Researcher: The starting design is a 113-residue nanobody against a Fretibacterium protein annotated as a soluble lytic murein transglycosylase or related regulatory protein.

Target: MNWLLENAALLSLIVSTARGAQVPPEVALGIIKIESGGDRYAAKINPTYPYMMMQAKRPAGCSVDVERLFQKTAWGLMQVMGATARELGFDGWLSELVVPETNVRLGIEFLGRKMSQHLERDGIEGVVAAYNGGAPRRRPDGKFVNQTYVDRVMEAAKRFEAVVSKFETLETQPAAKVERKKKRGGQLEEAAPSEEAETRDPVEGA

Nanobody: QVQLQESGGGLVQPGGSLRLSCAASGTTFYISRSGWYRQAPGKERELVASISLFGTTKYAESVEGRFTISRDNVKNTLYLQMNSLKPEDTAMYYCRDYFRQSWGQGTQVTVSS

How does it sit?

Modeller: Every structure and outcome here is a computed prediction, with no laboratory measurement behind it. Numbering is sequential along each chain, not by an antibody scheme. The nanobody lies against a mostly helical surface. CDR1 reaches target L119, S165 and E168, CDR2 meets target E26 and the helix from M154 to E161, and CDR3 lies around target R19. This design is our first reference, the best so far, against which changes are compared.

Researcher: The first step is Y30H/R33Y in CDR1. Y30 grazes target L119, G123 and I124, while R33 packs against target S165 and forms a salt bridge with E168. Is predicted affinity better?

Modeller: No, poorer. The binder takes a different pose, with H30 making no steady contact and Y33 just brushing target E26. Losing the charge pair may contribute.

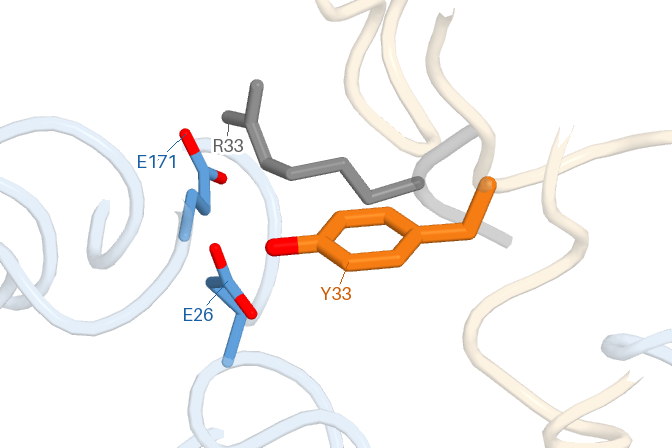
R33Y near target E26 and E171, with the old binder overlaid on the new pose, the old side chain gray, the new orange and target residues blue. Throughout, dashed lines are the polar contacts of just the one model drawn; the description keeps to bonds found in a majority of the models.

Researcher: Take F99L/R100A in CDR3. F99 rests on target R19, Q22 and V23, and R100 skims R19. Would I regret ordering it?

Modeller: No, predicted binding improves, and this becomes the reference. The pose shifts, L99 adds target P24, and A100's backbone hydrogen-bonds to R19. Leucine may fit this loop better, and removing arginine may ease repulsion from R19; either could be responsible.

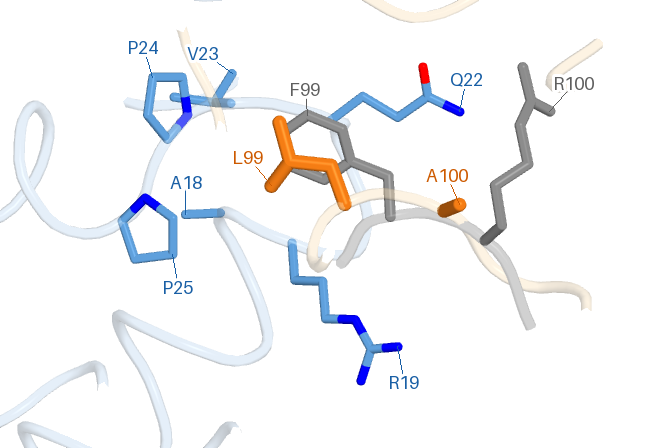
F99L/R100A beside target R19 and Q22 to P25.

Researcher: In the reference, S52 in CDR2 lightly touches target E161, and Q101 in CDR3 grazes target R19. Does S52G/Q101F make it stick better?

Modeller: No, modelled binding is much worse. G52 still skims E161 and F101 packs on R19, but binder Y98 loses its backbone hydrogen bond to R19. The new ring may disturb that arrangement.

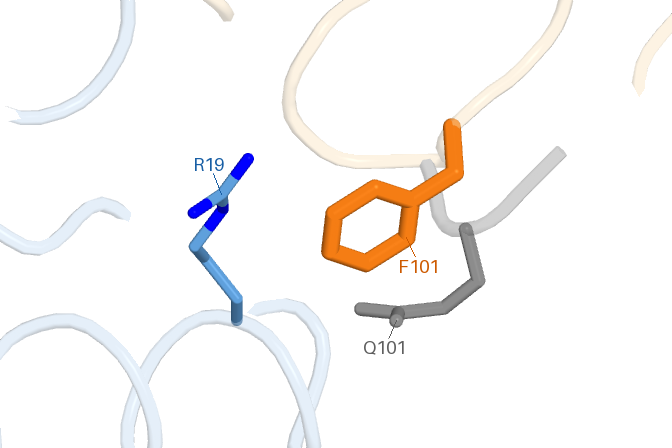
Q101F beside target R19.

Researcher: F54 in CDR2 lies on target M154, A157 and K158. R96 in CDR3 forms a salt bridge with target E171, though close to the like-charged R19. Is F54H/R96K expected to enhance or reduce affinity?

Modeller: Expected to reduce it sharply. H54 hydrogen-bonds to target M154, K158 and E161, but K96 has no steady contact. Polar bonds may not repay the lost hydrophobic packing, and lysine keeps the charge without keeping the bridge.

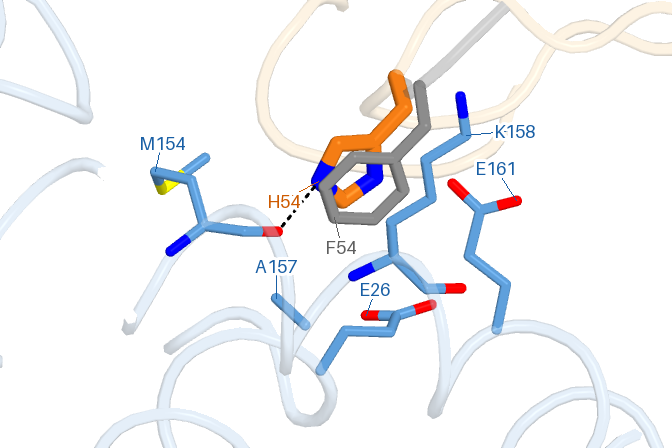
F54H among target M154, A157, K158 and E161.

Researcher: R33 now bridges target E26 and E168. Y98 in CDR3 bonds to target R19 through its backbone and packs on R19, P25, F167, E168 and E171. How would you classify R33T/Y98K?

Modeller: Strongly detrimental in the prediction. T33 has no lasting contact, and K98 meets only target E168. Its new salt bridge apparently cannot replace the arginine's bridges and the ring's broad packing.

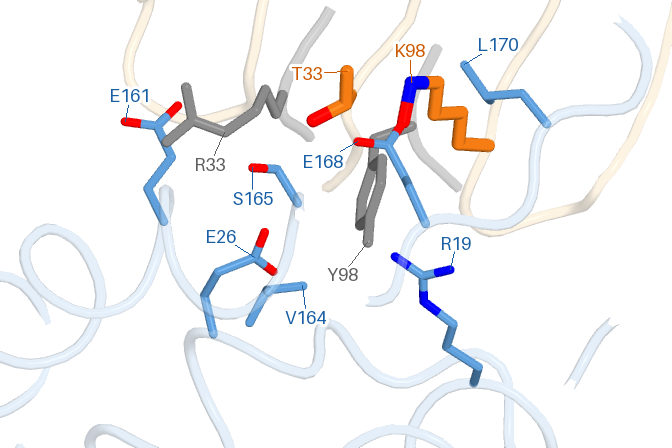
R33T/Y98K near target R19, E26 and E168.

Researcher: T56 in CDR2 packs against and hydrogen-bonds to target E161, while R96 pairs with target E171. Does T56H/R96L beat the reference?

Modeller: No, computed affinity is poorer. H56 keeps both interactions, but L96 has no steady partner and the pose moves. As with lysine, the missing E171 bridge is a plausible cost.

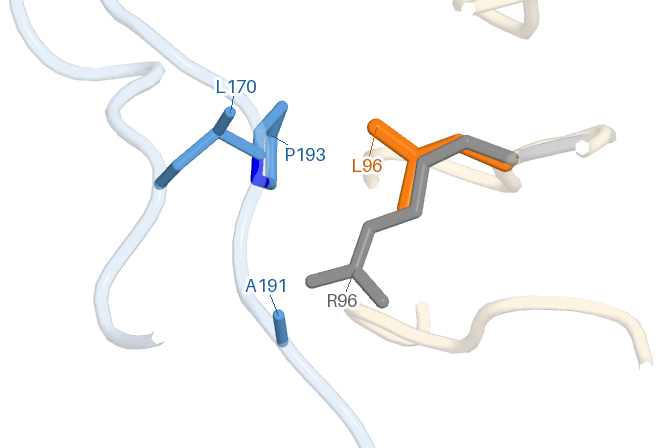
R96L with target L170, A191 and P193, the old binder overlaid on the new pose.

Researcher: L53 in CDR2 rests against target E26, and L99 covers target R19 and Q22 to P24. Would I regret L53F/L99R?

Modeller: Probably; predicted binding gets far worse. F53 finds target P24, V27 and I124, but R99 retains only Q22. Arginine seems poorly suited to a partly hydrophobic patch beside another arginine.

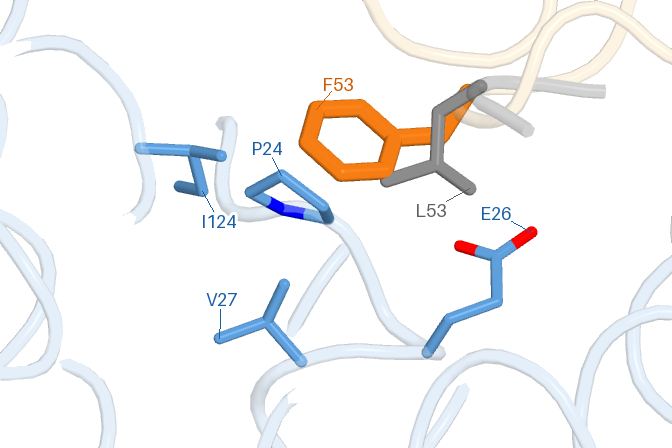
L53F among target P24, E26, V27 and I124.

Researcher: I31 in CDR1 packs on target L119, and S50 in CDR2 hydrogen-bonds to target E168. Does I31M/S50R tighten binding?

Modeller: No, it is predicted to weaken it greatly. M31 adds target M115 and R50 forms a salt bridge with E168, while binder L47, L53 and K58 lose contacts as the pose shifts. The much longer arginine may displace the binder, though that is uncertain.

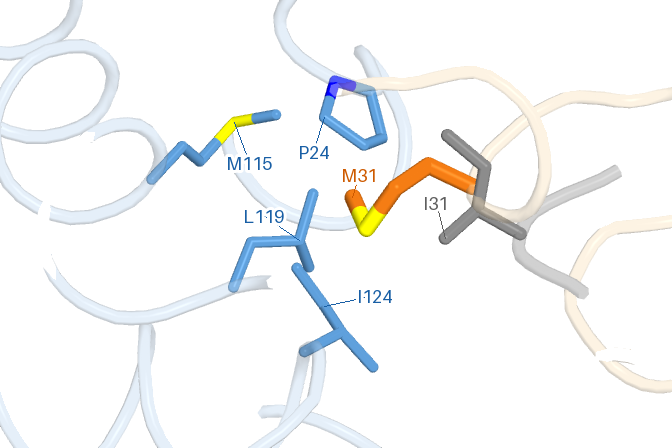
I31M near target P24, M115, L119 and I124.

Researcher: Y30 still grazes target L119, G123 and I124, and A100's backbone bonds to target R19. Is Y30R/A100S expected to be enhancing or reducing?

Modeller: Expected to be enhancing, so it becomes the reference. R30 hydrogen-bonds to the backbone of target L119, and binder I31 gains target P24. S100 only brushes target Q22. Arginine may reach a backbone carbonyl that tyrosine and histidine miss, although the serine could also contribute.

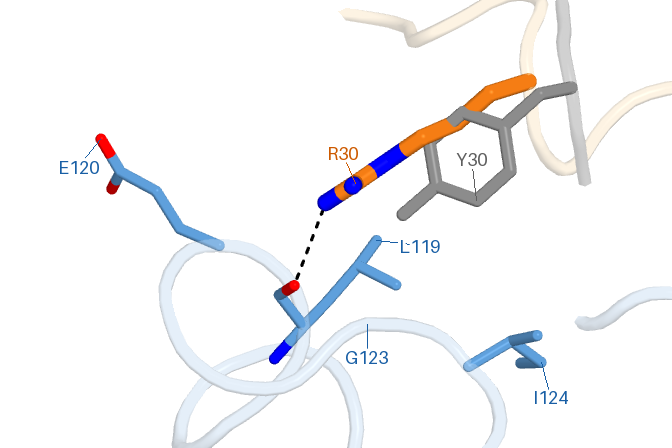
Y30R beside target L119, E120, G123 and I124.

Researcher: S52 now hydrogen-bonds to target E161, and F54 packs on target M154, A157, K158 and E161. Is S52T/F54Y enhancing, neutral or detrimental?

Modeller: Very detrimental, as modelled. Both keep their partners, and Y54 even bonds to the backbone of M154. The pose shifts and a few contacts go elsewhere, but the contacts do not explain so large a drop.

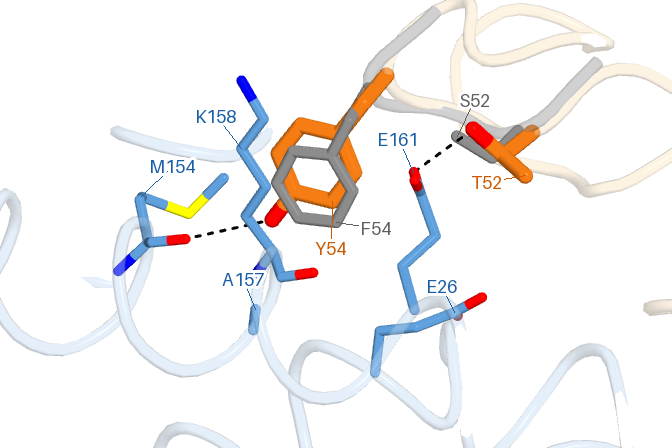
S52T/F54Y against target M154, A157, K158 and E161.

Researcher: T28 in CDR1 scarcely reaches target L119, and F54 covers the same helical patch. Does T28V/F54G give better affinity?

Modeller: No, far poorer predicted affinity. V28 has no stable contact, and G54 offers just a backbone bond to target E161. Removing the ring leaves that patch uncovered, the likelier cause.

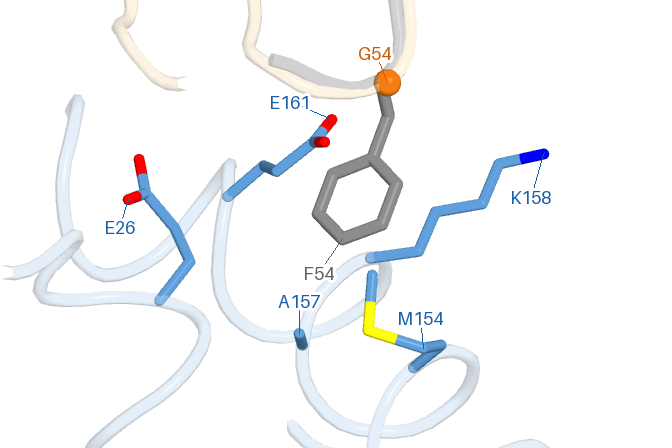
F54G beside target M154, A157, K158 and E161.

Researcher: S34 in CDR1 has no steady target contact. Y98 keeps its backbone bond to target R19 and packs on R19, V164, E168 and E171. Is S34M/Y98F an order I'd regret?

Modeller: No, computed binding improves, making this the reference. F98 keeps the bond and packs on target E168 and T169, while binder I31 gains target I124. The tyrosine hydroxyl looks dispensable. M34 stays off the target, so any help from it is presumably indirect.

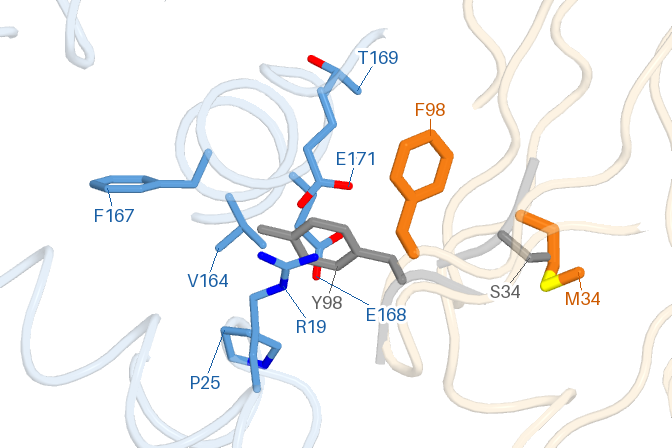
S34M/Y98F with target R19, E168 and T169.

Researcher: R33 bridges target E26 and E168, bonds to E161's backbone and packs on S165. L99 spans target R19 and Q22 to P24. Does R33S/L99W hold on better?

Modeller: No, predicted binding is much worse. S33 loses steady contact, W99 keeps only Q22 and P24, and binder F98 loses its R19 bond. Serine cannot span the glutamates, and tryptophan may be too bulky.

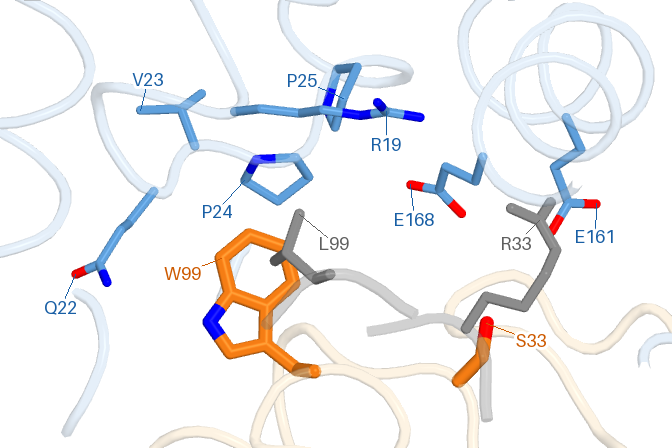
R33S/L99W near target R19, Q22, P24 and E168.

Researcher: R33I/T56S replaces that same bridging arginine and the threonine bonded to target E161. Enhancing or reducing?

Modeller: Expected to be strongly reducing. S56 preserves the hydrogen bond, whereas I33 merely grazes target E26, V164, S165 and E168. That points toward the lost salt bridges.

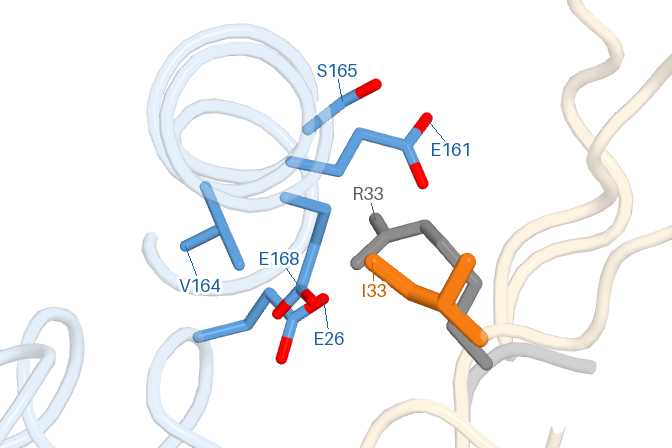
R33I among target E26, E161, V164, S165 and E168.

Researcher: F54 lies along the target helix from M154 to E161, and F98 contacts target R19, E168 and T169. Where does F54D/F98L fall?

Modeller: Heavily detrimental, by prediction. D54 trades its packing for a salt bridge with target K158, and L98 keeps only E168. Both positions seem to need a ring's broad face, and aspartate also brings negative charge near target E161.

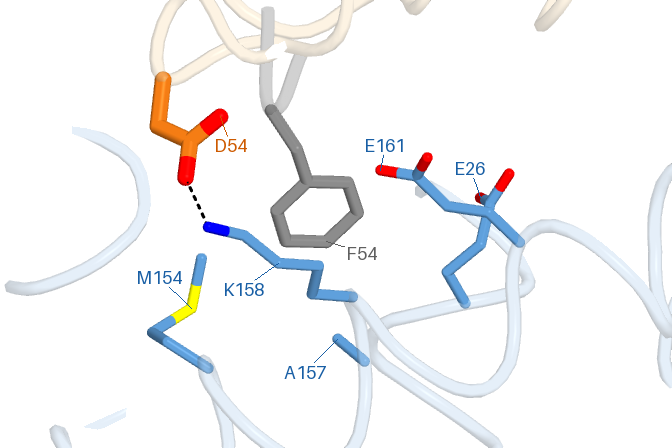
F54D near target M154, A157, K158 and E161.

Researcher: L99 packs on target R19 and Q22 to P24, and Q101 now packs on R19. Does L99Q/Q101H improve affinity?

Modeller: No, modelled affinity is far poorer. Q99 hydrogen-bonds to the backbone of Q22 and V23 but lets go of R19 and P24, while H101 stays on R19. Burying a polar amide in place of leucine may cost more than those bonds return.

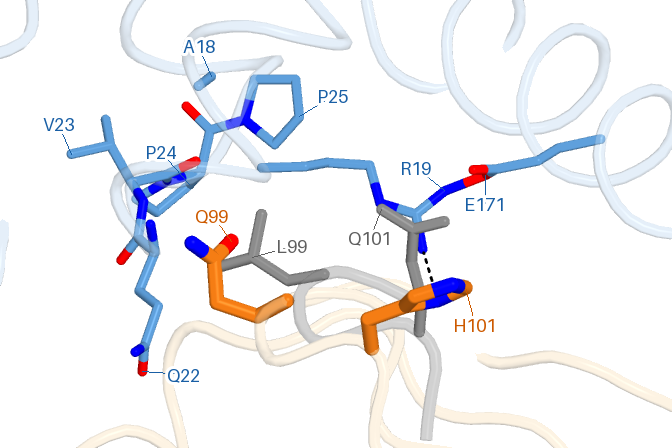
L99Q/Q101H beside target R19 and Q22 to P24.

Researcher: I31 sits among target P24, M115, L119 and I124, while R33 bridges target E26 and E168. Would I regret I31R/R33I?

Modeller: Probably; predicted binding is far worse. The binder has no reliable placement, so no new contacts can be assigned. Putting charge in a hydrophobic patch while removing it between glutamates plausibly mismatches both sites.

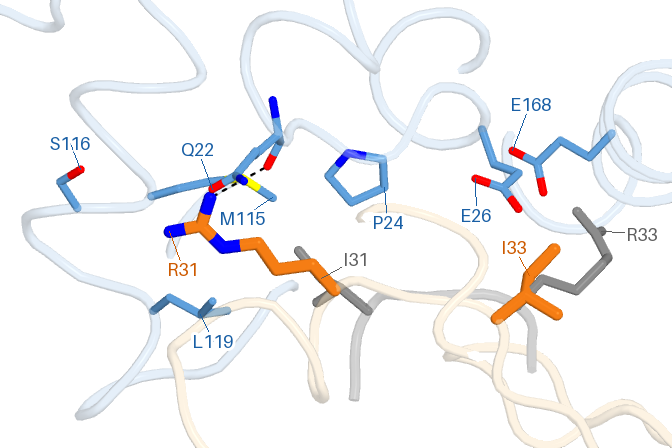
I31R/R33I with target P24, E26, M115, L119 and E168.

Researcher: Which design is best overall?

Modeller: The one carrying Y30R/S34M/Y98F/F99L/R100S. It is predicted to bind far better than the start, with a confidently modelled interface.

Its sequence is: QVQLQESGGGLVQPGGSLRLSCAASGTTFRISRMGWYRQAPGKERELVASISLFGTTKYAESVEGRFTISRDNVKNTLYLQMNSLKPEDTAMYYCRDFLSQSWGQGTQVTVSS

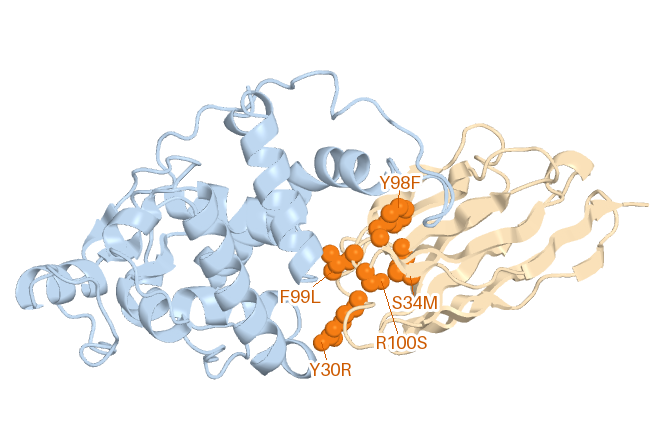
The final complex, with the target pale blue, the binder pale orange and side chains differing from the start as orange spheres.

Researcher: What does this target want from a binder?

Modeller: The changes come in pairs, so single-position preferences are inferences. The predictions favor arginine at binder position 33, between target E26 and E168, and at 96, facing target E171. Another at 30 reaches the backbone of target L119 and E120.

They also favor hydrophobic packing: isoleucine at 31 against target P24, M115, L119 and I124, phenylalanine at 54 on the target's M154 to E161 helix, phenylalanine at 98 by target E168 and T169, and leucine at 99 across target R19 and Q22 to P24. Binder T56 and Q101 add contacts with target E161 and R19 respectively.

They disfavor uncharged residues at 33, polar or charged ones at 54 and 99, large rings at 99, and losing the ring at 98. A new hydrogen bond or salt bridge tends to be a poor trade when it costs existing packing.